# A nanobody against an acidic face of a phosphate transport regulator

How does a binder grip a surface crowded with carboxylates? Acidic side chains are well hydrated, so covering them is costly unless each finds a partner. That is the problem on this helical face of a phosphate transport regulator from Muribaculaceae, where aspartates and glutamates surround a few nonpolar residues.

Target sequence: MSFFSFLRTSGDKIFPYFEKQASCFVSAAGHLADLVRVNDISERRNHYRNIKLCETQGDAVITTLYEEMVEIKSTPFDRADVQALAAMLDDFLDMINDSAKRIIIYLPKRIDSQIIELADYIKEDAVVLESLLAQLKFLGKRPMQVLQQCERITQIEHASDDVFGEYMTFLFENEKDAIELVKYKNIVEAFEDTTDCAKEVSGLIRKIAMEK

Starting nanobody: EVQLLESGGGLVQPGGSLRLSCAASGRTSSIRSMGWFRQAPGKGREFVATISSSKGDTYYGDSVKGRFTISRDNSKNTAYLQMNSLRAEDTAVYYCAARPGSKLGFGSELLVKYWGQGTQVTVSS

The two are predicted to dock like this:
């Protein structure tokens, strides 16, 4: 019996799907961080096209996982948690895509450093989540590393919320063009929502790890 | 922060209809799907219906498929549940549910980020 055939007959086959979802959102987050740093609209659109491709790939991954789960009767942890985790990981990727899309649609006149900082937090979230997901197959064998990485994501969410609040104060004090202000506000709301989603994912991973 | 306000519950005879509404307020740009769960006395919450913000994709629980219709008005951030051909077993507290992701259609209450207070629907003679 081959290694791949073993994966297809056991619940352990779900872990490669999470790792594939992570590959998608790490790539998308990297493109988002690059997108906010380029000024040329054609270059931004190229990064957005790549993010949208990642989102499409991620959607295919969750669809295939759901089809495979029909045949899997025993999962390595609660079946509802497998389904919820996959959906939340897809949400994180969808929110990275939405964040980039808002920049492409609104065409803000500038990208302030606070937007760049939030994009870098999202990228760090993506990398930490990728590491957490790679650890799921070891369920309960590395509890301190899992808890430490979940704590880092919580710290990122708190830092992102602080940057968001400071940026709102900055905009309302300094931006005289109400239409531009609305663009920046809506863009960073999507970014902050993305870091909040990462925190929700890490919370579910923590729950799964503590229950084995 | 998002708040969900349900309305439209009440007492109805078997075979009757009700329309539930759920208005979202606050940071509504964070909501990409809305739906309904219900809880009969002494039971766990049961998935009823969901609608996503993308193409308006809808999903229904098996017990209500064909009888209930979910819809939305994105300009009002409001979801509606049209409940037709009501039966005694539809008696429950109906909760509006919402989340930032578009895939509430898996029916898991674990995915719900925001809950309403609930509205009572009673189907009796």
């Amino acid at each position: 019996m081959s290694f791949f055939s073993f994966l297809r007959t056991s619940g352990d086959k779900i872990f490669p799907y999470f790792e594939k979802q992570a590959s998608c959102f790490v790539s998308a987050a990297g493109h988002l961080a690059d997108l906010v740093r380029v000024n040329d609209i054609s270059e931004r659109r190229n990064h957005y096209r790549n993010i949208k491709l990642c989102e499409t790939q991620g959607d295919a991954v969750i669809t295939t996982l759901y089809e495979e789960m029909v045949e899997i009767k025993s999962t390595p942890f609660d079946r509802a948690d497998v389904q919820a985790l996959a959906a939340m990981l897809d949400d994180f990727l969808d929110m990275i895509n939405d964040s980039a899309k808002r920049i492409i649609i609104y065409l803000p006149k500038r990208i302030d450093s606070q937007i760049i900082e939030l994009a870098d937090y999202i990228k760090e979230d993506a990398v930490v989540l990728e590491s957490l997901l790679a650890q799921l197959k070891f369920l309960g064998k590395r509890p301190m590393q899992v808890l430490q990485q979940c704590e880092r994501i919580t710290q990122i969410e708190h830092a992102s919320d602080d940057v968001f609040g400071e940026y709102m104060t900055f905009l309302f004090e300094n931006e005289k063009d109400a239409i531009e202000l609305v663009k920046y506000k809506n863009i960073v709301e999507a970014f902050e929502d993305t870091t909040d989603c990462a925190k929700e994912v890490s919370g579910l991973i923590r729950k799964i790890a503590m229950e084995k | 922060e998002v708040q969900l306000l349900e309305s439209g519950g009440g007492l109805v005879q078997p075979g009757g209809s009700l329309r539930l509404s759920c208005a979202a307020s606050g940071r509504t740009s964070s909501i990409r799907s809305m739906g309904w769960f219900r809880q009969a006395p002494g039971k766990g919450r049961e998935f009823v219906a969901t609608i996503s913000s993308s193409k308006g994709d809808t999903y229904y629980g098996d017990s209500v498929k064909g009888r209930f219709t979910i819809s939305r008005d994105n300009s009002k951030n409001t979801a509606y549940l049209q409940m037709n051909s009501l039966r005694a077993e539809d008696t429950a507290v109906y909760y509006c549910a919402a989340r930032p992701g578009s895939k509430l259609g898996f029916g898991s209450e674990l995915l719900v980020k925001y809950w309403g207070q609930g509205t009572q629907v009673t189907v009796s003679s």

Residues are numbered sequentially along each chain, not by an antibody scheme. The structures are computed, as is every verdict on whether binding rises, falls or holds; nothing is measured.

The nanobody engages the target through CDR1 and CDR3. Each variant is built on and compared with the template, the best design up to that point.

## CDR3 and the acidic surface

Gly101Leu + Ser108Ile is predicted to be very harmful. In CDR3, Gly101 only grazes the target's Asp91 and Met95, and Ser108 its Ala84. With the larger side chains, no reliable pose emerges. The loop may lack room for them or need glycine's flexibility, but the two swaps cannot be separated.

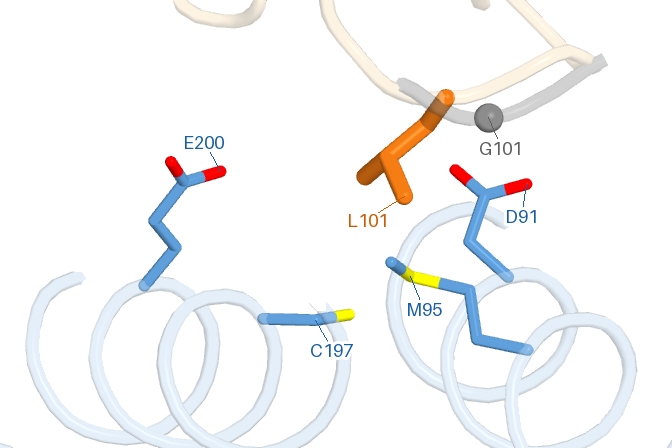
Gly101Leu near target Asp91, Met95, Cys197 and Glu200, with the old side chain gray, the new one orange and target residues blue. These views use one predicted model apiece and draw its polar contacts as dashes; the text follows the consensus of the predictions, so the two can differ.

With Pro100Ala + Ser102Asn, predicted binding is reduced. The binder's Pro100 rests against target Met95, which alanine hardly reaches. Asn102, like the serine before it, only brushes target Asp91 and Asp94. Losing the proline's packing and rigidity is a plausible cause, and the starting design remains the template.

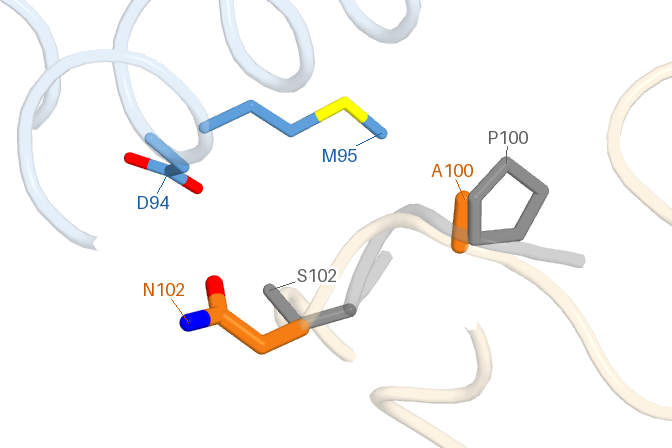
Pro100Ala and Ser102Asn beside target Asp94 and Met95.

Ser30Asn + Lys113Gly sharply reduces predicted binding. In the template, Ser30 of CDR1 hydrogen-bonds to target Asp193, and Lys113 of CDR3 forms a salt bridge with Asp196. The variant cannot be placed with confidence. Removing a positive charge from this acidic surface looks costly, though the asparagine may share the blame.

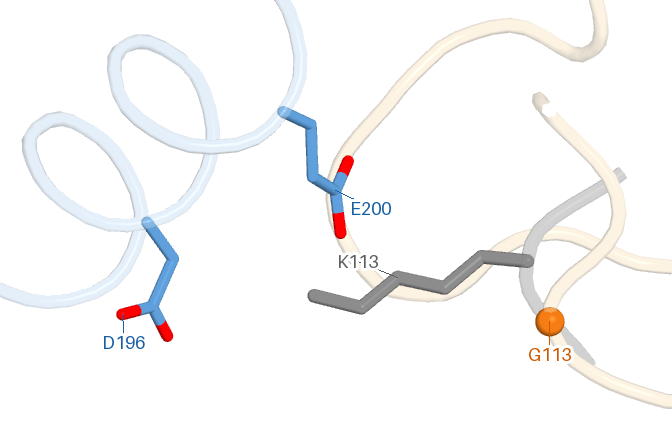
Lys113Gly near target Asp196 and Glu200.

Ser102Arg + Gly107Phe is predicted to be helpful, and both swaps enter the template. Where serine scarcely met the target, the binder's Arg102 lies against Asp94 and forms salt bridges with Glu55, Asp59 and Asp94. Its long, positively charged side chain suits such a cluster. The binder's Lys113 also settles against target Glu200. Position 107 makes no lasting contact as either residue, yet this variant alone cannot assign the gain to the arginine.

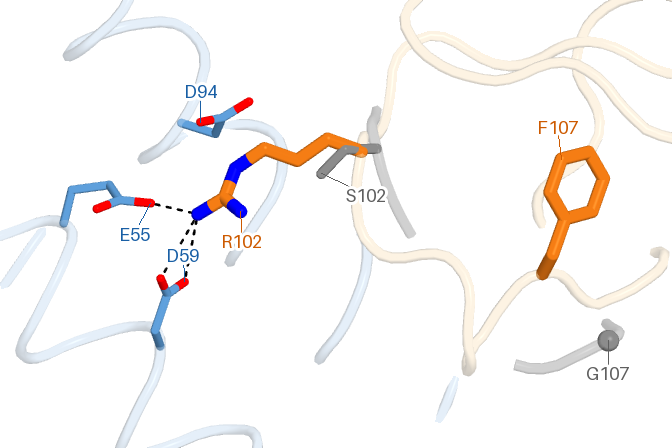
Ser102Arg and Gly107Phe, with target Glu55, Asp59 and Asp94.

## CDR1 and the neighboring loops

Predicted binding improves with Ser30Arg + Ser108Asn, and both are kept. The binder's Arg30 replaces a hydrogen bond to target Asp193 with salt bridges to Glu192 and Asp193. Asn108 hydrogen-bonds to the backbone of target Ala80, where the template's serine had no steady partner. The binder's Phe106 also gains contact with target Met69 and Gln83. Either swap, or both, could supply the benefit.

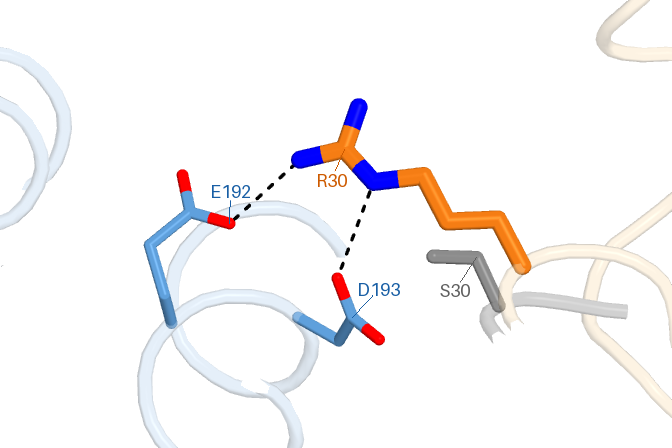
Ser30Arg beside target Glu192 and Asp193.

Arg32Lys is predicted to be helpful and joins the template. In CDR1, Arg32 bridges to target Asp94 and Asp98 while sitting near the target's own Arg102, a like charge. Lysine loses those bridges and keeps the unfavorable neighbor, so its own contacts do not explain the gain. The backbone of binder Gly105 does acquire a hydrogen bond to target Tyr66, suggesting that the slimmer side chain lets CDR3 seat differently.

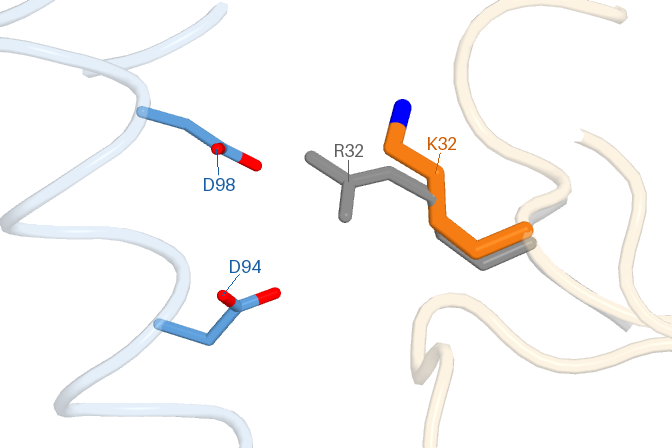
Arg32Lys near target Asp94 and Asp98.

Ser33Ile + Asp57Ser is predicted to be strongly harmful. Neither position, in CDR1 and CDR2 respectively, holds the target before or after. Still, the binder's Arg102 trades target Asp98 for Glu55, the bond from Gly105 to target Tyr66 disappears, and Lys32 moves off the target's Arg102. The damage appears indirect, perhaps through loop shape.

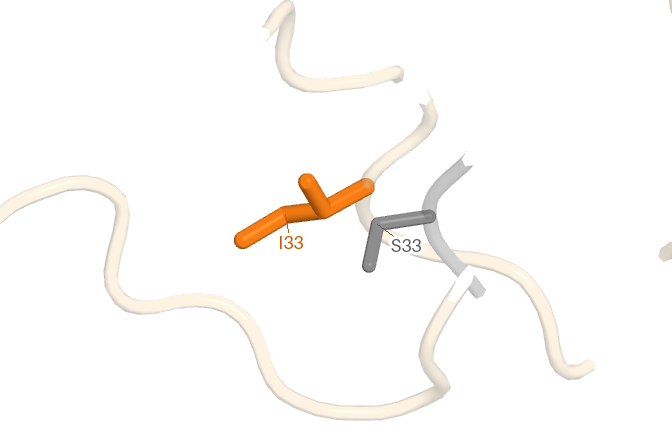
Ser33Ile, with no target residue close enough to draw.

## The CDR3 tip and its surroundings

Ser52Asn + Phe106Gly reduces predicted binding. The binder's Phe106 nestles among target Leu65, Tyr66, Met69 and Gln83, a largely nonpolar patch well suited to an aromatic ring. Glycine gives up all of this, and the binder's Lys103 loses its salt bridge to target Asp90. Position 52 in CDR2 stays clear of the target, so the missing ring is the likelier cause.

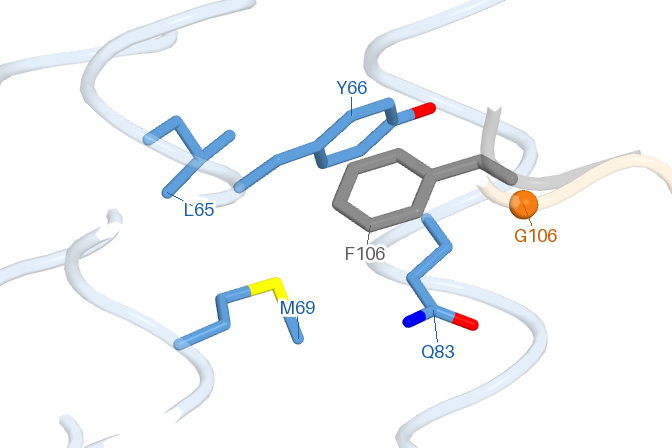
Phe106Gly with target Leu65, Tyr66, Met69 and Gln83.

With Ser52Asn + Phe107Gly, predicted binding is also reduced. Neither site has a stable target contact in either form, but the interface rearranges. The binder's Lys32 leaves the target's Arg102 and pairs with Asp94 and Asp98, and its Lys55 pairs with Asp59. Meanwhile the binder's Arg102 loses Asp98, and its Arg27 stops leaning on target Glu189. New salt bridges evidently do not guarantee a better design.

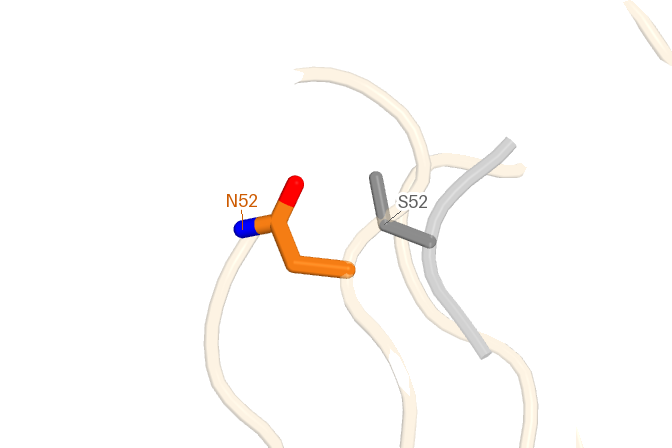
Ser52Asn, with no target residue within drawing range.

Leu104Glu is predicted to be very harmful. Neither side chain at this CDR3 position steadily touches the target, yet binder Gly105 loses target Tyr66 and Phe106 loses Met69. The leucine may support the loop, or the added carboxylate may be repelled by the acidic face.

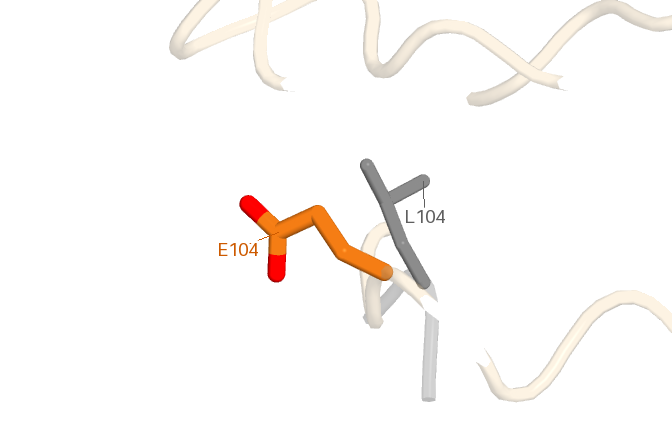
Leu104Glu, with no target residue near enough to show.

Phe107Gly alone is predicted to be harmful, so the template keeps its phenylalanine. Neither residue holds the target directly. Without the ring, the binder's Lys32 again pairs with target Asp94 and Asp98, its Arg102 switches from Asp98 to Glu55, and its Lys103 lets go of Asp90. Phe107 therefore contributes in its own right, possibly by bracing CDR3, and its removal could account for the earlier result with Ser52Asn + Phe107Gly.

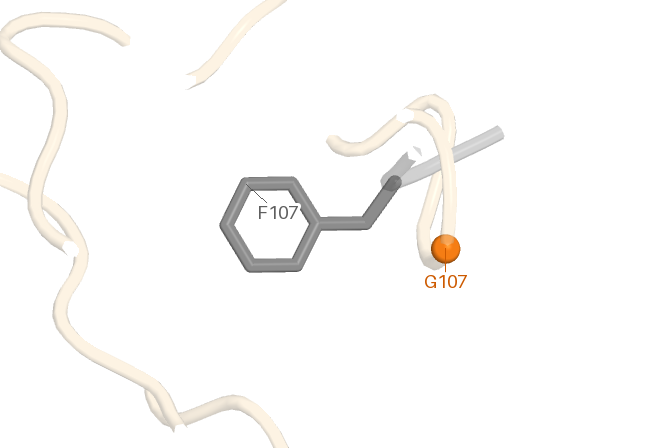
Phe107Gly, with the old binder laid onto the new pose and no target residue close enough to draw.

## CDR1 and the length of CDR3

Ser33Ile by itself greatly reduces predicted binding. The position still has no persistent target contact, but binder Gly105 and Phe106 lose their holds on target Tyr66 and Met69, respectively. A bulky, branched side chain here probably disturbs the packing beneath the loops. Asp57Ser is thus not needed to explain the earlier drop.

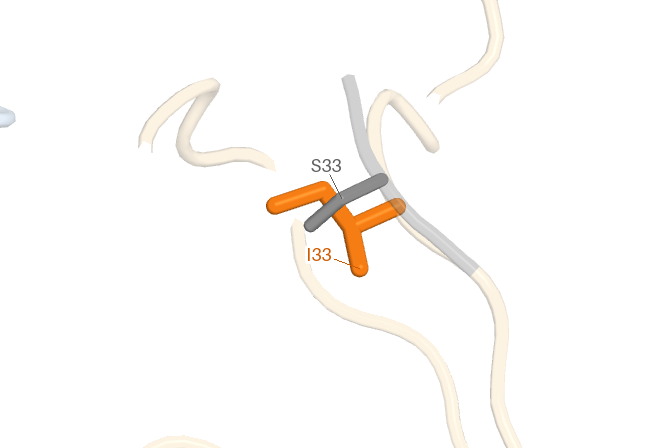
Ser33Ile, with no target residue nearby to display.

Arg30Pro + Asn108Asp is predicted to be severely harmful, and no dependable pose is found. Proline removes the charge that paired with target Glu192 and Asp193 and constrains the CDR1 backbone. Aspartate replaces the amide bonded to the backbone of target Ala80 and brings a negative charge near Asp81. Either could be responsible.

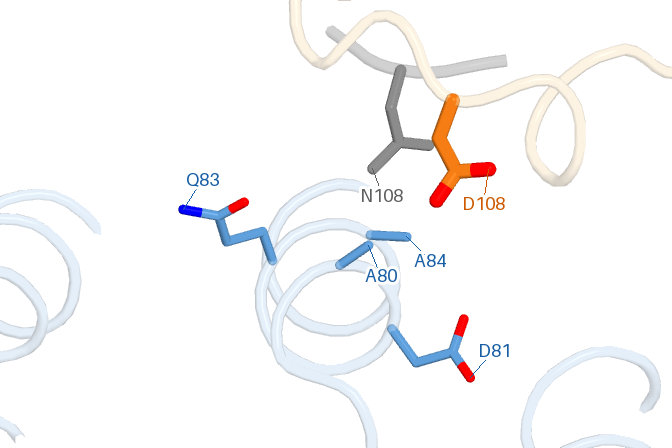
Asn108Asp near target Ala80, Asp81, Gln83 and Ala84.

Predicted binding falls with Arg99Ala + Leu111Val, both in CDR3. Alanine abandons the salt bridge to target Asp91. Leucine spans target Ala84, Ala87 and Met88, whereas the shorter valine reaches only Ala84. The binder's Lys103 and Phe106 gain contact with target Ile62, and Phe106 with Ala86, but this apparently fails to compensate. The links from binder Arg102 to Asp98 and Gly105 to Tyr66 also go.

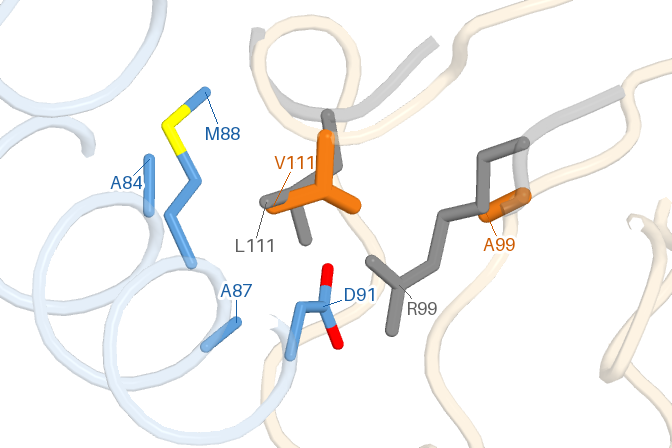
Arg99Ala and Leu111Val with target Ala84, Ala87, Met88 and Asp91.

Arg30Phe + Leu111Met brings a large reduction in predicted binding. The binder's Phe30 lies against the target's Arg102, Ala190 and Asp193, but cannot replace the salt bridges to Glu192 and Asp193. Met111 retains target Ala84 and Ala87 and loses Met88. Binder Arg102 and Gly105 again release Asp98 and Tyr66. Covering a carboxylate with a nonpolar ring is probably costly, though neither swap is isolated.

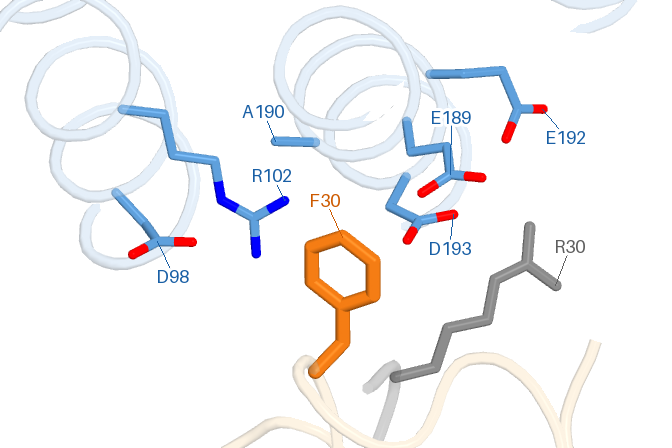
Arg30Phe among target Asp98, Arg102, Glu189, Ala190, Glu192 and Asp193.

Gly105Val + Phe106Gly is predicted to be harmful, leaving the template as it is. Val105 only skims target Tyr66, without the backbone hydrogen bond. Gly106 keeps just a faint touch on Gln83 from the patch the ring filled. Both variants lacking Phe106 fare worse, which supports a role for that ring, although each carries another swap.

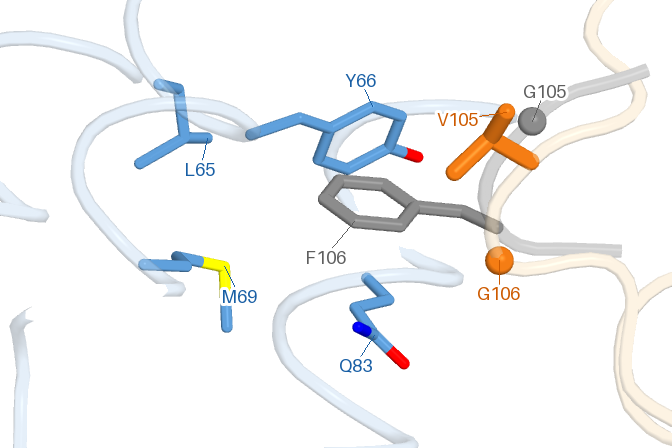
Gly105Val and Phe106Gly with target Leu65, Tyr66, Met69 and Gln83.

## What this target wants

The best design carries Ser30Arg + Arg32Lys + Ser102Arg + Gly107Phe + Ser108Asn. Its predicted binding is much improved over the start, and its modelled interface is moderately confident.

Final nanobody: EVQLLESGGGLVQPGGSLRLSCAASGRTSRIKSMGWFRQAPGKGREFVATISSSKGDTYYGDSVKGRFTISRDNSKNTAYLQMNSLRAEDTAVYYCAARPGRKLGFFNELLVKYWGQGTQVTVSS

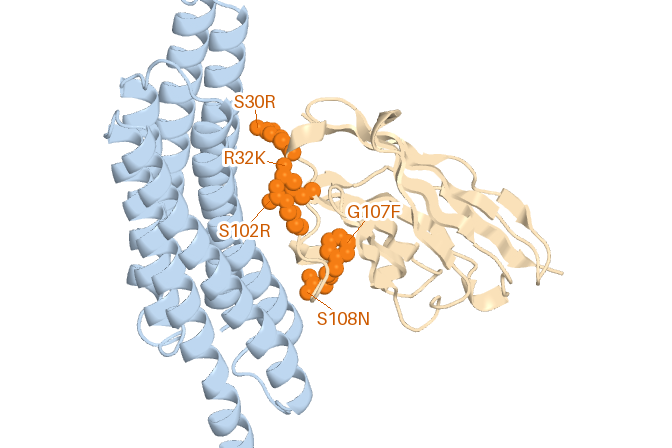
The final complex, with the target pale blue, the binder pale orange and side chains that differ from the start as orange spheres.

The predictions favor long, positive binder side chains facing the target's acids: Arg27 at Glu189, Arg30 at Glu192 and Asp193, Arg99 at Asp91, Arg102 at Asp94 and Asp98, Lys103 at Asp59 and Asp90, and Lys113 at Asp196 and Glu200. At binder position 32, near the target's arginine, they prefer lysine despite its lost bridges.

They also favor fitted nonpolar contacts: binder Phe106 in the patch around target Tyr66 and Met69, Pro100 on Met95, and Leu110 and Leu111 along the helix bearing Ala84. Binder Gly105 and Asn108 add hydrogen bonds to target Tyr66 and Ala80. Many of these preferences rest on paired swaps or modelled contacts alone.

The predictions argue against adding acid to CDR3, removing the positive anchors or shrinking the nonpolar ones. Single swaps also favor keeping the binder's Ser33, Leu104 and Phe107, which have no steady grip on the target but seem to position the residues that do.